Engineer: The target is the microcin J25-processing protein McjB C-terminal domain-containing protein, from bacteria.

Target sequence: MWKYKGYELPQDAPLIIGALCGLLYYEIMIHRKPLPGILAEIRTSGDGGSSPVSSADIMTKLDKLWRACDFWMIRFLRNPGPCLRRSLLLYHWCRKNGVDSKVVVGVDKNGDELKGHAWLYVNGHIYREDPVLLAREYTVMLEG

Starting minibinder sequence: DEEDKERWNTIIVRVGNQTHIFPATPEMTNDYYDFLVFILQGPSQEEIRKKFEEFVKKHPDDPEVKILYDIFQDFFERRLERKKRKQ

Structure prediction before any mutation:
């Protein structure tokens, strides 16, 4: 067994590969169908997502998925908009595992160019991003 | 619950201290979300303005669109004013 930054290899290899596959899947889906349809499919596929209880193991795997997505996005998929794909993948994971979550899209309030960003709430809190920074820089234009 | 299912396409916009909650038709919801996805892909500012104008033109009488129009016009006008002052 090989350990690196909390990953256990080869046991976690399916999570790392699954993150790439999920990012590619949602890249295709964004171009094939409207976002409300994608969100509705995620919500119905994970039925029972009203459960407030999240196991520590589920949350550990969510962290591993986030970091794997971040690696794939930064090193290999540097186009604008990868944050939506990451948010959709993690939203699906949360819904499938009964973790309360939602996707949010905001538009930059004050930049020289109008830009968008997508992020995730998990158990009522912004997941892995700075909530003060997001509230300062973005106007919420969608909560899914 | 049927009410929860009907709220899945509700549009929520938070500007300053104001929260706008719109019950939206499927068509309007699809078009608005499509516009937001377009912004997320990082197109030029002129492409964003054109796409928004198309959205507004397609939904001219919806009260929800008037609120969104005011919000986005404010975004566009502030940036235009900054460019003019830098000349």
């Amino acid at each position: 067994m090989w350990k690196y930054k909390g990953y256990e290899l080869p046991q976690d290899a399916p999570l790392i590969i699954g993150a790439l596959c999920g990012l590619l899947y949602y890249e295709i889906m964004i171009h094939r169908k409207p976002l409300p349809g994608i969100l509705a499919e995620i919500r119905t596929s994970g039925d029972g997502g009203s459960s407030p209880v999240s196991s520590a193991d589920i949350m550990t795997k969510l962290d591993k998925l986030w970091r794997a997505c971040d690696f794939w996005m930064i090193r290999f998929l540097r186009n604008p908009g990868p944050c939506l794909r990451r948010s959709l993948l993690l939203y699906h994971w949360c819904r499938k595992n009964g973790v309360d979550s939602k996707v949010v899209v905001g538009v930059d309030k004050n930049g020289d160019e109008l830009k968008g960003h997508a992020w995730l709430y998990v158990n009522g809190h912004i997941y892995r991003e700075d909530p003060v920074l997001l509230a300062r820089e973005y106007t919420v234009m969608l909560e899914g | 619950d049927e009410e929860d299912k009907e709220r899945w396409n509700t549009i929520i916009v938070r500007v300053g201290n104001q929260t706008h909650i719109f019950p939206a038709t499927p068509e309007m919801t699809n078009d608005y979300y499509d516009f937001l996805v377009f912004i997320l892909q990082g197109p030029s500012q002129e492409e964003i303005r054109k796409k928004f104008e198309e959205f507004v033109k397609k939904h001219p009488d919806d009260p929800e669109v008037k609120i969104l129009y005011d919000i986005f016009q404010d975004f566009f006008e502030r940036r235009l004013e900054r460019k003019k002052r830098k000349q």

Analyst: Every structure and binding change here is predicted by a computational model, not measured.

Engineer: Briefly, what do I12T, Y32H and F76L in the binder do to binding?

Analyst: They are predicted to impair it severely. Binder T12 slips off target E143, and L76 loses steady contact with target L114. H32 keeps the hydrogen bond to the backbone of target M141 but no longer packs against that residue. Thinner packing may be responsible, though no substitution can be singled out.

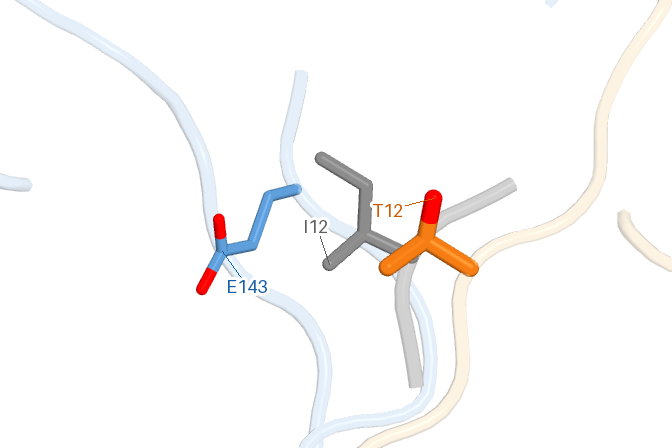
I12T beside target E143, with the old side chain in gray, the new one in orange and the target in blue. Each close-up shows one of several predicted models, with close polar atoms joined by dashes; the text goes by what most predictions agree on, which may be fewer bonds.

Engineer: Evaluate the effect of I39T and F72I on affinity.

Analyst: Predicted affinity decreases. Binder I39 lies against target L114 and K115, and F72 against target V107, L114 and M141. Both smaller replacements reach only L114, probably leaving this largely hydrophobic patch less well covered.

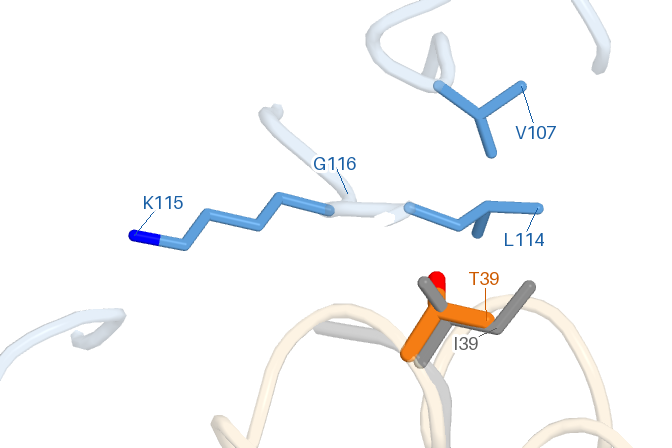
I39T with target V107, L114, K115 and G116.

Engineer: For L68E with F72M, which way does binding move?

Analyst: Sharply downward in the prediction. Binder position 68, which only grazed target M141, gains a salt bridge to target K109. But methionine at 72, like isoleucine, loses target V107 and M141, suggesting that the broad phenylalanine ring fits this spot better.

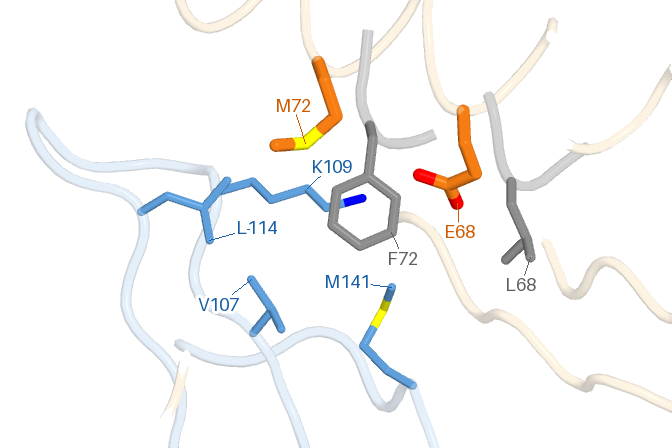
F72M and L68E with target V107, K109, L114 and M141.

Engineer: I'm thinking about V13Y and Y33E. Worth it?

Analyst: Probably not; binding is predicted to fall. Binder strand position 13 still rests on target M141. In the second helix, E33 keeps target P36 and L142 but loses L35, and binder N30 leaves target P34. A charge among these nonpolar residues may be costly, as may the extra bulk at 13.

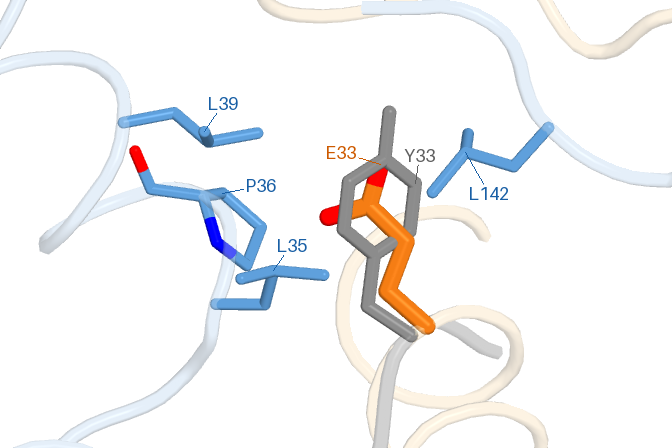
Y33E with target L35, P36, L39 and L142.

Engineer: Should I12T, L40A and R78K count as a gain-of-binding variant?

Analyst: No, it shows a large predicted loss, and the model cannot place the binder reliably. Binder R78 only brushes target K109, whereas L40 nestles among target L84, V105, G116 and H117. Alanine would leave much of that space empty, which is a plausible cause but not an isolated one.

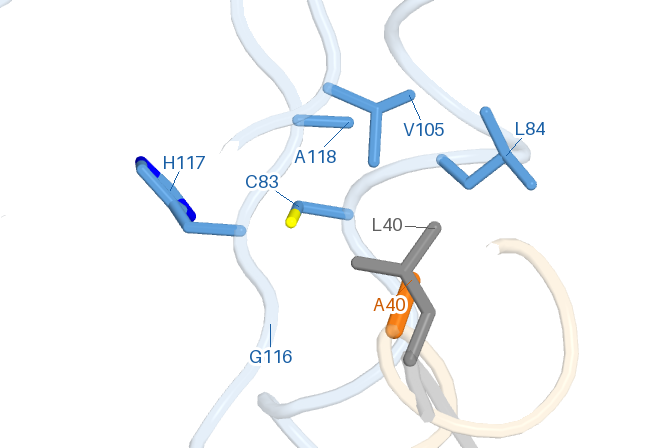
L40A with target C83, L84, V105, G116, H117 and A118.

Engineer: In brief, how do N9I and N30Y affect binding?

Analyst: They impair it in the model. Binder loop position 9 loses its faint touch on target P36, and Y30 sits against target P34 just as the asparagine did. These small contact changes don't explain the decline.

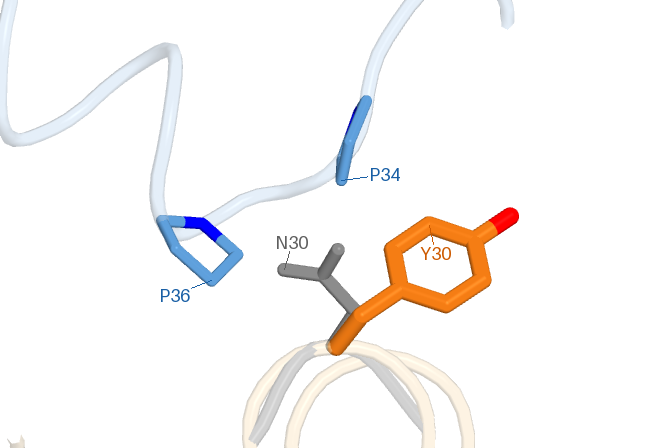
N30Y with target P34 and P36.

Engineer: Assess affinity with Y33L, L36F and F76I.

Analyst: Computed affinity drops steeply, and no dependable complex emerges. All alter hydrophobic contacts: binder Y33 with target L35, P36 and L142, binder L36 with target V105, M141 and L142, and binder F76 with target L114. A rigid ring might crowd the space at binder position 36, but that is inference.

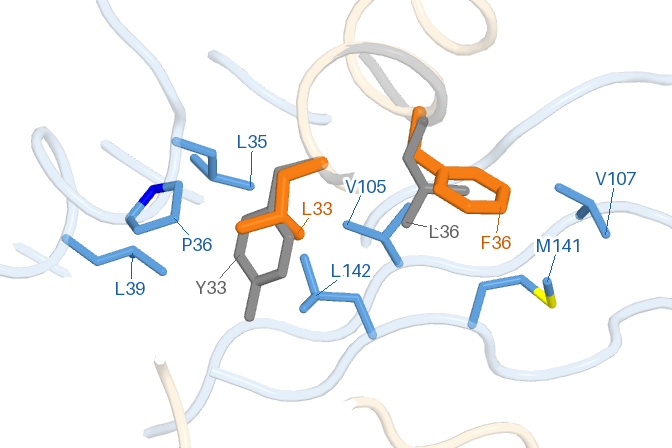
Y33L and L36F with target L35, P36, L39, V105, V107, M141 and L142.

Engineer: Which direction does binding take with R14T and Y33L?

Analyst: Downward, as modelled. Binder T14 keeps the backbone hydrogen bond to target V140, which needs no particular side chain. It escapes the arginine's proximity to positively charged target K102, but gives up the packing on V140 and the salt bridge to target E143, which may matter more. Binder L33 also loses target L35.

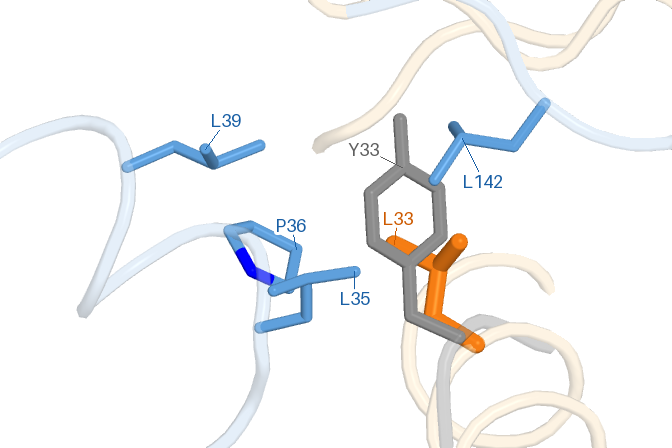
Y33L with target L35, P36, L39 and L142.

Engineer: Are L40S and R82A worth making?

Analyst: Probably not; predicted binding falls a long way, and the binder's placement becomes uncertain. Serine puts a small polar group into the hydrophobic site around target L84 and V105. Alanine removes the arginine that hydrogen-bonds to the backbone of target N110 and G111 and pairs with D112. Either could hurt.

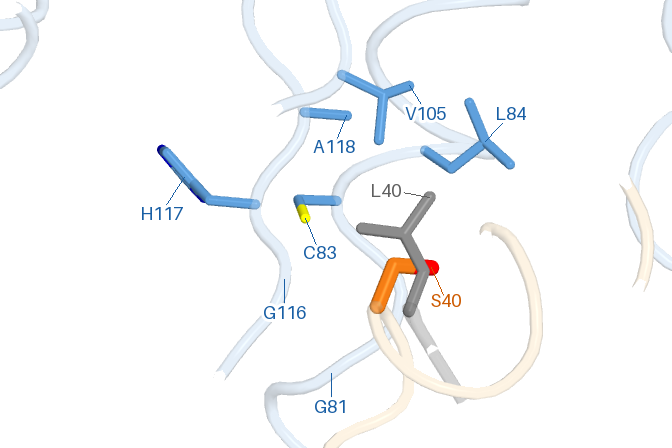
L40S with target G81, C83, L84, V105, G116, H117 and A118.

Engineer: Do I39K, R79Y and K86V give a gain of binding?

Analyst: No, they give a heavy predicted loss, with no trustworthy arrangement of the pair. Binder K39 would bring a positive charge near target K115, and V86 cannot keep the salt bridge to target D112. Y79 puts a bulky ring where arginine follows the target loop from D108 to L114. Their shares of the loss are unknown.

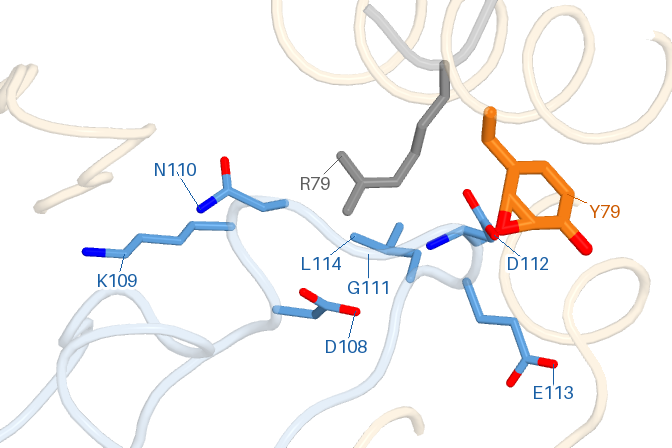
R79Y with target residues D108 through L114.

Engineer: Briefly, R14K and F75Y?

Analyst: They impair predicted binding. Binder K14 preserves the contacts with target V140 and E143, though binder I12 leaves E143. Y75 gains hydrogen bonds to the backbone of target E113 and L114 while losing V107 and T139. New hydrogen bonds need not pay, since polar groups must shed water to form them.

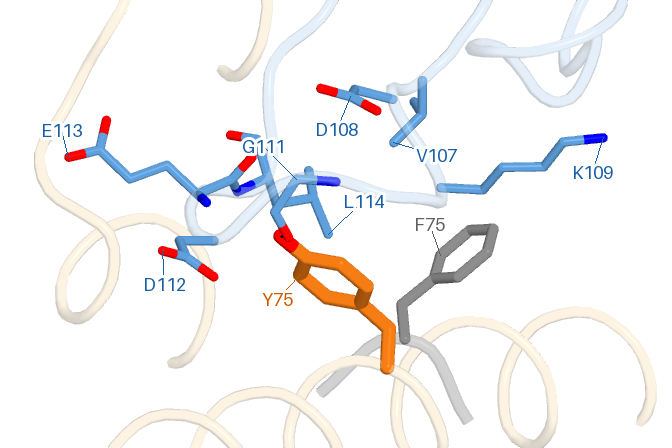
F75Y with target V107, D108, K109 and G111 through L114.

Engineer: Evaluate affinity for V15L, V37L and G42I.

Analyst: Modelled affinity decreases greatly, and the binder finds no convincing position. Each substitution adds bulk: binder position 15 by target T139, 37 by target L35 and L84, and loop position 42 near target P80. Crowding or lost glycine flexibility could explain it.

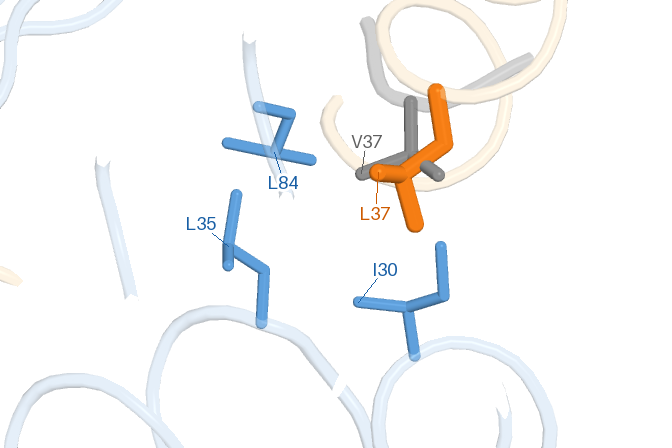
V37L with target I30, L35 and L84.

Engineer: And the direction for Y32E, Y33R and F75M?

Analyst: Far downward in the prediction, again without a reliable complex. Binder E32 removes the tyrosine that lies against target M141 and hydrogen-bonds to its backbone. R33 brings a charge toward target L35, P36 and L142, and M75 replaces the ring by target V107 and L114. Charges facing nonpolar surface are a reasonable suspect.

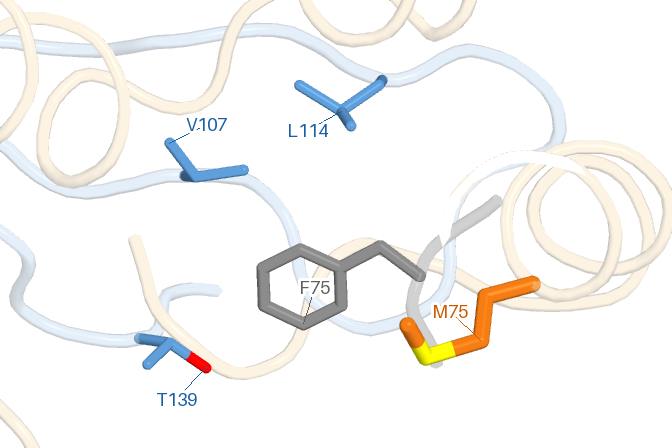
F75M, with the variant laid onto the earlier design's pose, near target V107, L114 and T139.

Engineer: What about I12T, Y33G and F75L? Worth it?

Analyst: Probably, yes. A gain is predicted over the starting design, which has led until now, so these carry forward into the best design so far. Binder T12 stays against target E143, G33 merely skims target L35 and P36, and L75 keeps target L114 but not V107 or T139. Elsewhere, binder I39 reaches target V107 and R79 forms a salt bridge with target D108.

Smaller side chains may let the binder settle differently, but none earns the credit alone. Evidently the ring at 33 is dispensable here, and I12T's presence in earlier losses did not make it their cause.

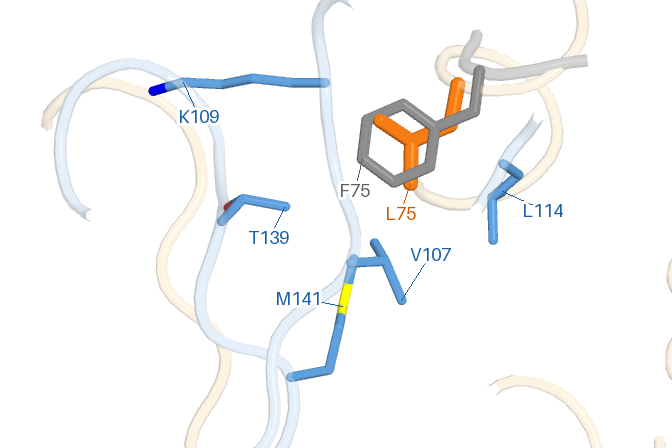
F75L with target V107, K109, L114, T139 and M141.

Engineer: Should T29A with R79A be considered a gain-of-binding variant?

Analyst: Yes, it gains predicted binding and becomes the best design so far. Binder A29 eases away from target P36. A79 still touches target D112 and E113 but gives up the arginine's backbone hydrogen bonds and its salt bridge to D108. Binder R82 now packs against target G111 and D112, so perhaps a small residue at 79 lets that loop settle against the helix.

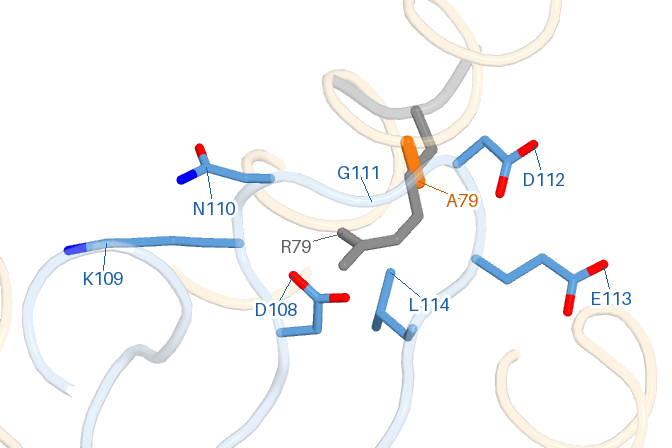
R79A with target residues D108 through L114.

Engineer: In short, what do W8E and Q41L do?

Analyst: They improve predicted binding, and both join the best design so far. Binder W8 had come to lie on target P36, L39 and L142, while E8 makes no lasting contact. At binder position 41, glutamine barely reached the target, whereas leucine packs against target H31 and P80. Binder V37 also regains target L84. That nonpolar packing may drive the gain, though the substitutions are not separated.

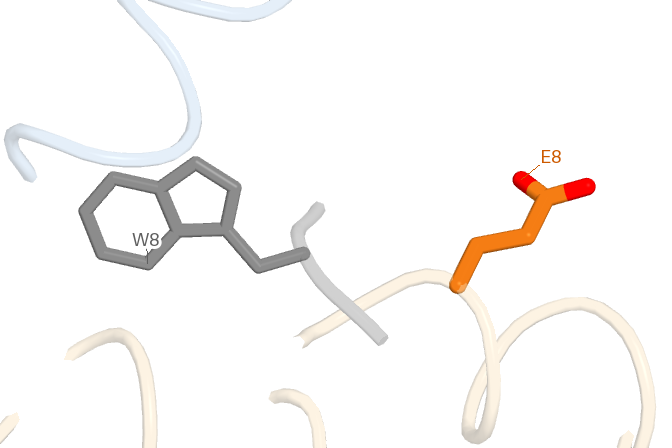
W8E, with the old binder laid onto the new pose and no target residue close enough to draw.

Engineer: Evaluate the effect of I48V, F76Y and A79H on affinity.

Analyst: Predicted affinity decreases relative to the best design so far. Binder positions 48 and 76 keep their relationship with target L114. H79 adds backbone hydrogen bonds to target D112 and E113 and touches L114, but binder L41 loses target H31, F72 loses M141 and L75 loses L114. Renewed bulk at 79 may shift the binder off those contacts.

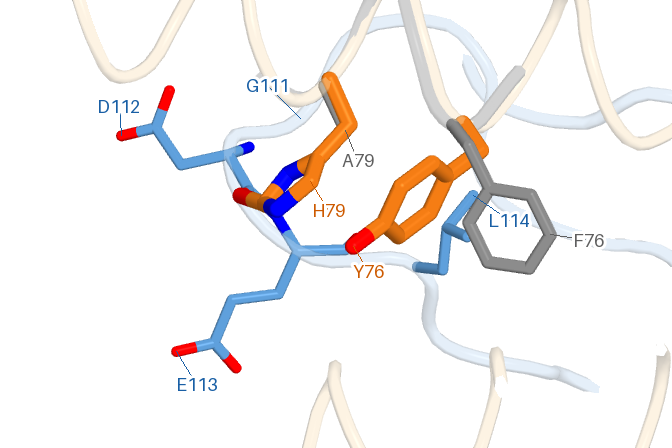
A79H and F76Y with target G111, D112, E113 and L114.

Engineer: For I11V, V37A and R82A, which way does binding go?

Analyst: Steeply downward, by prediction. Binder position 11 remains marginal, near target M141. A37 loses target L84 and hardly reaches L35. A82 keeps target D112 but loses the hydrogen bonds to N110 and the packing on N110 and G111. Binder L41 also leaves target P80. Both the hydrophobic patch and the loop lose contacts, and either could account for the drop.

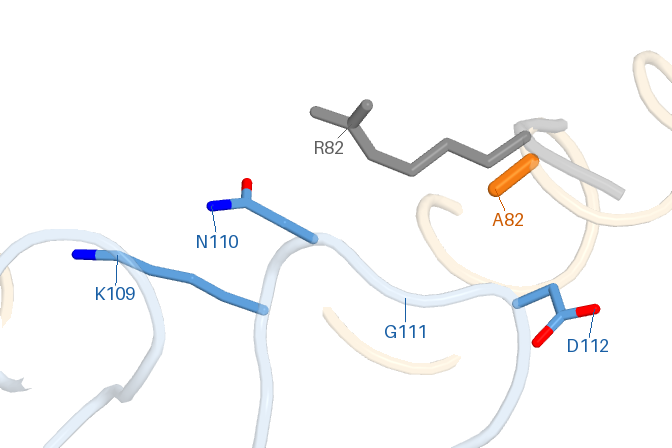
R82A with target K109, N110, G111 and D112.

Engineer: Which design is best overall?

Analyst: The one carrying W8E, I12T, T29A, Y33G, Q41L, F75L and R79A. It is predicted to bind far better than the start, with a confidently modelled interface.

Its sequence is: DEEDKERENTITVRVGNQTHIFPATPEMANDYGDFLVFILLGPSQEEIRKKFEEFVKKHPDDPEVKILYDIFQDLFERALERKKRKQ

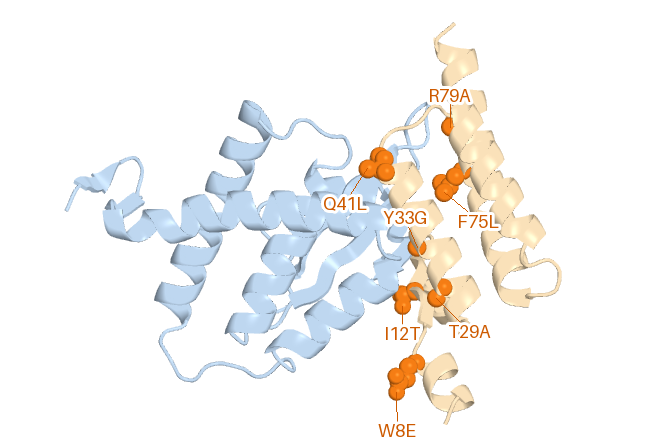
The whole final complex, with the target pale blue, the binder pale orange and side chains that differ from the start as orange spheres.

Engineer: So what does this target want from a binder?

Analyst: The predictions favor a binder strand paired with the target's, through backbone hydrogen bonds from T12 to target L142 and R14 to target V140, with R14 also bridging to E143. They favor well-fitted hydrophobic side chains along the second helix: binder L36 on target V105, M141 and L142, V37 on L35 and L84, L40 among L84, V105, G116 and H117, and L41 on H31 and P80. Binder Y32 and F72 cover target M141, while L75 and F76 meet target L114.

At the target loop from N110 to E113, they favor a small binder residue at 79, with long, positively charged R82 and K86 reaching target N110 and D112. Glycine is accommodated at binder position 33.

They disfavor shrinking binder positions 37, 40, 72 or 82, putting charge at 32, 33 or 39, and trading packing for extra polar contacts. Because the substitutions always come in groups, each of these preferences remains an inference.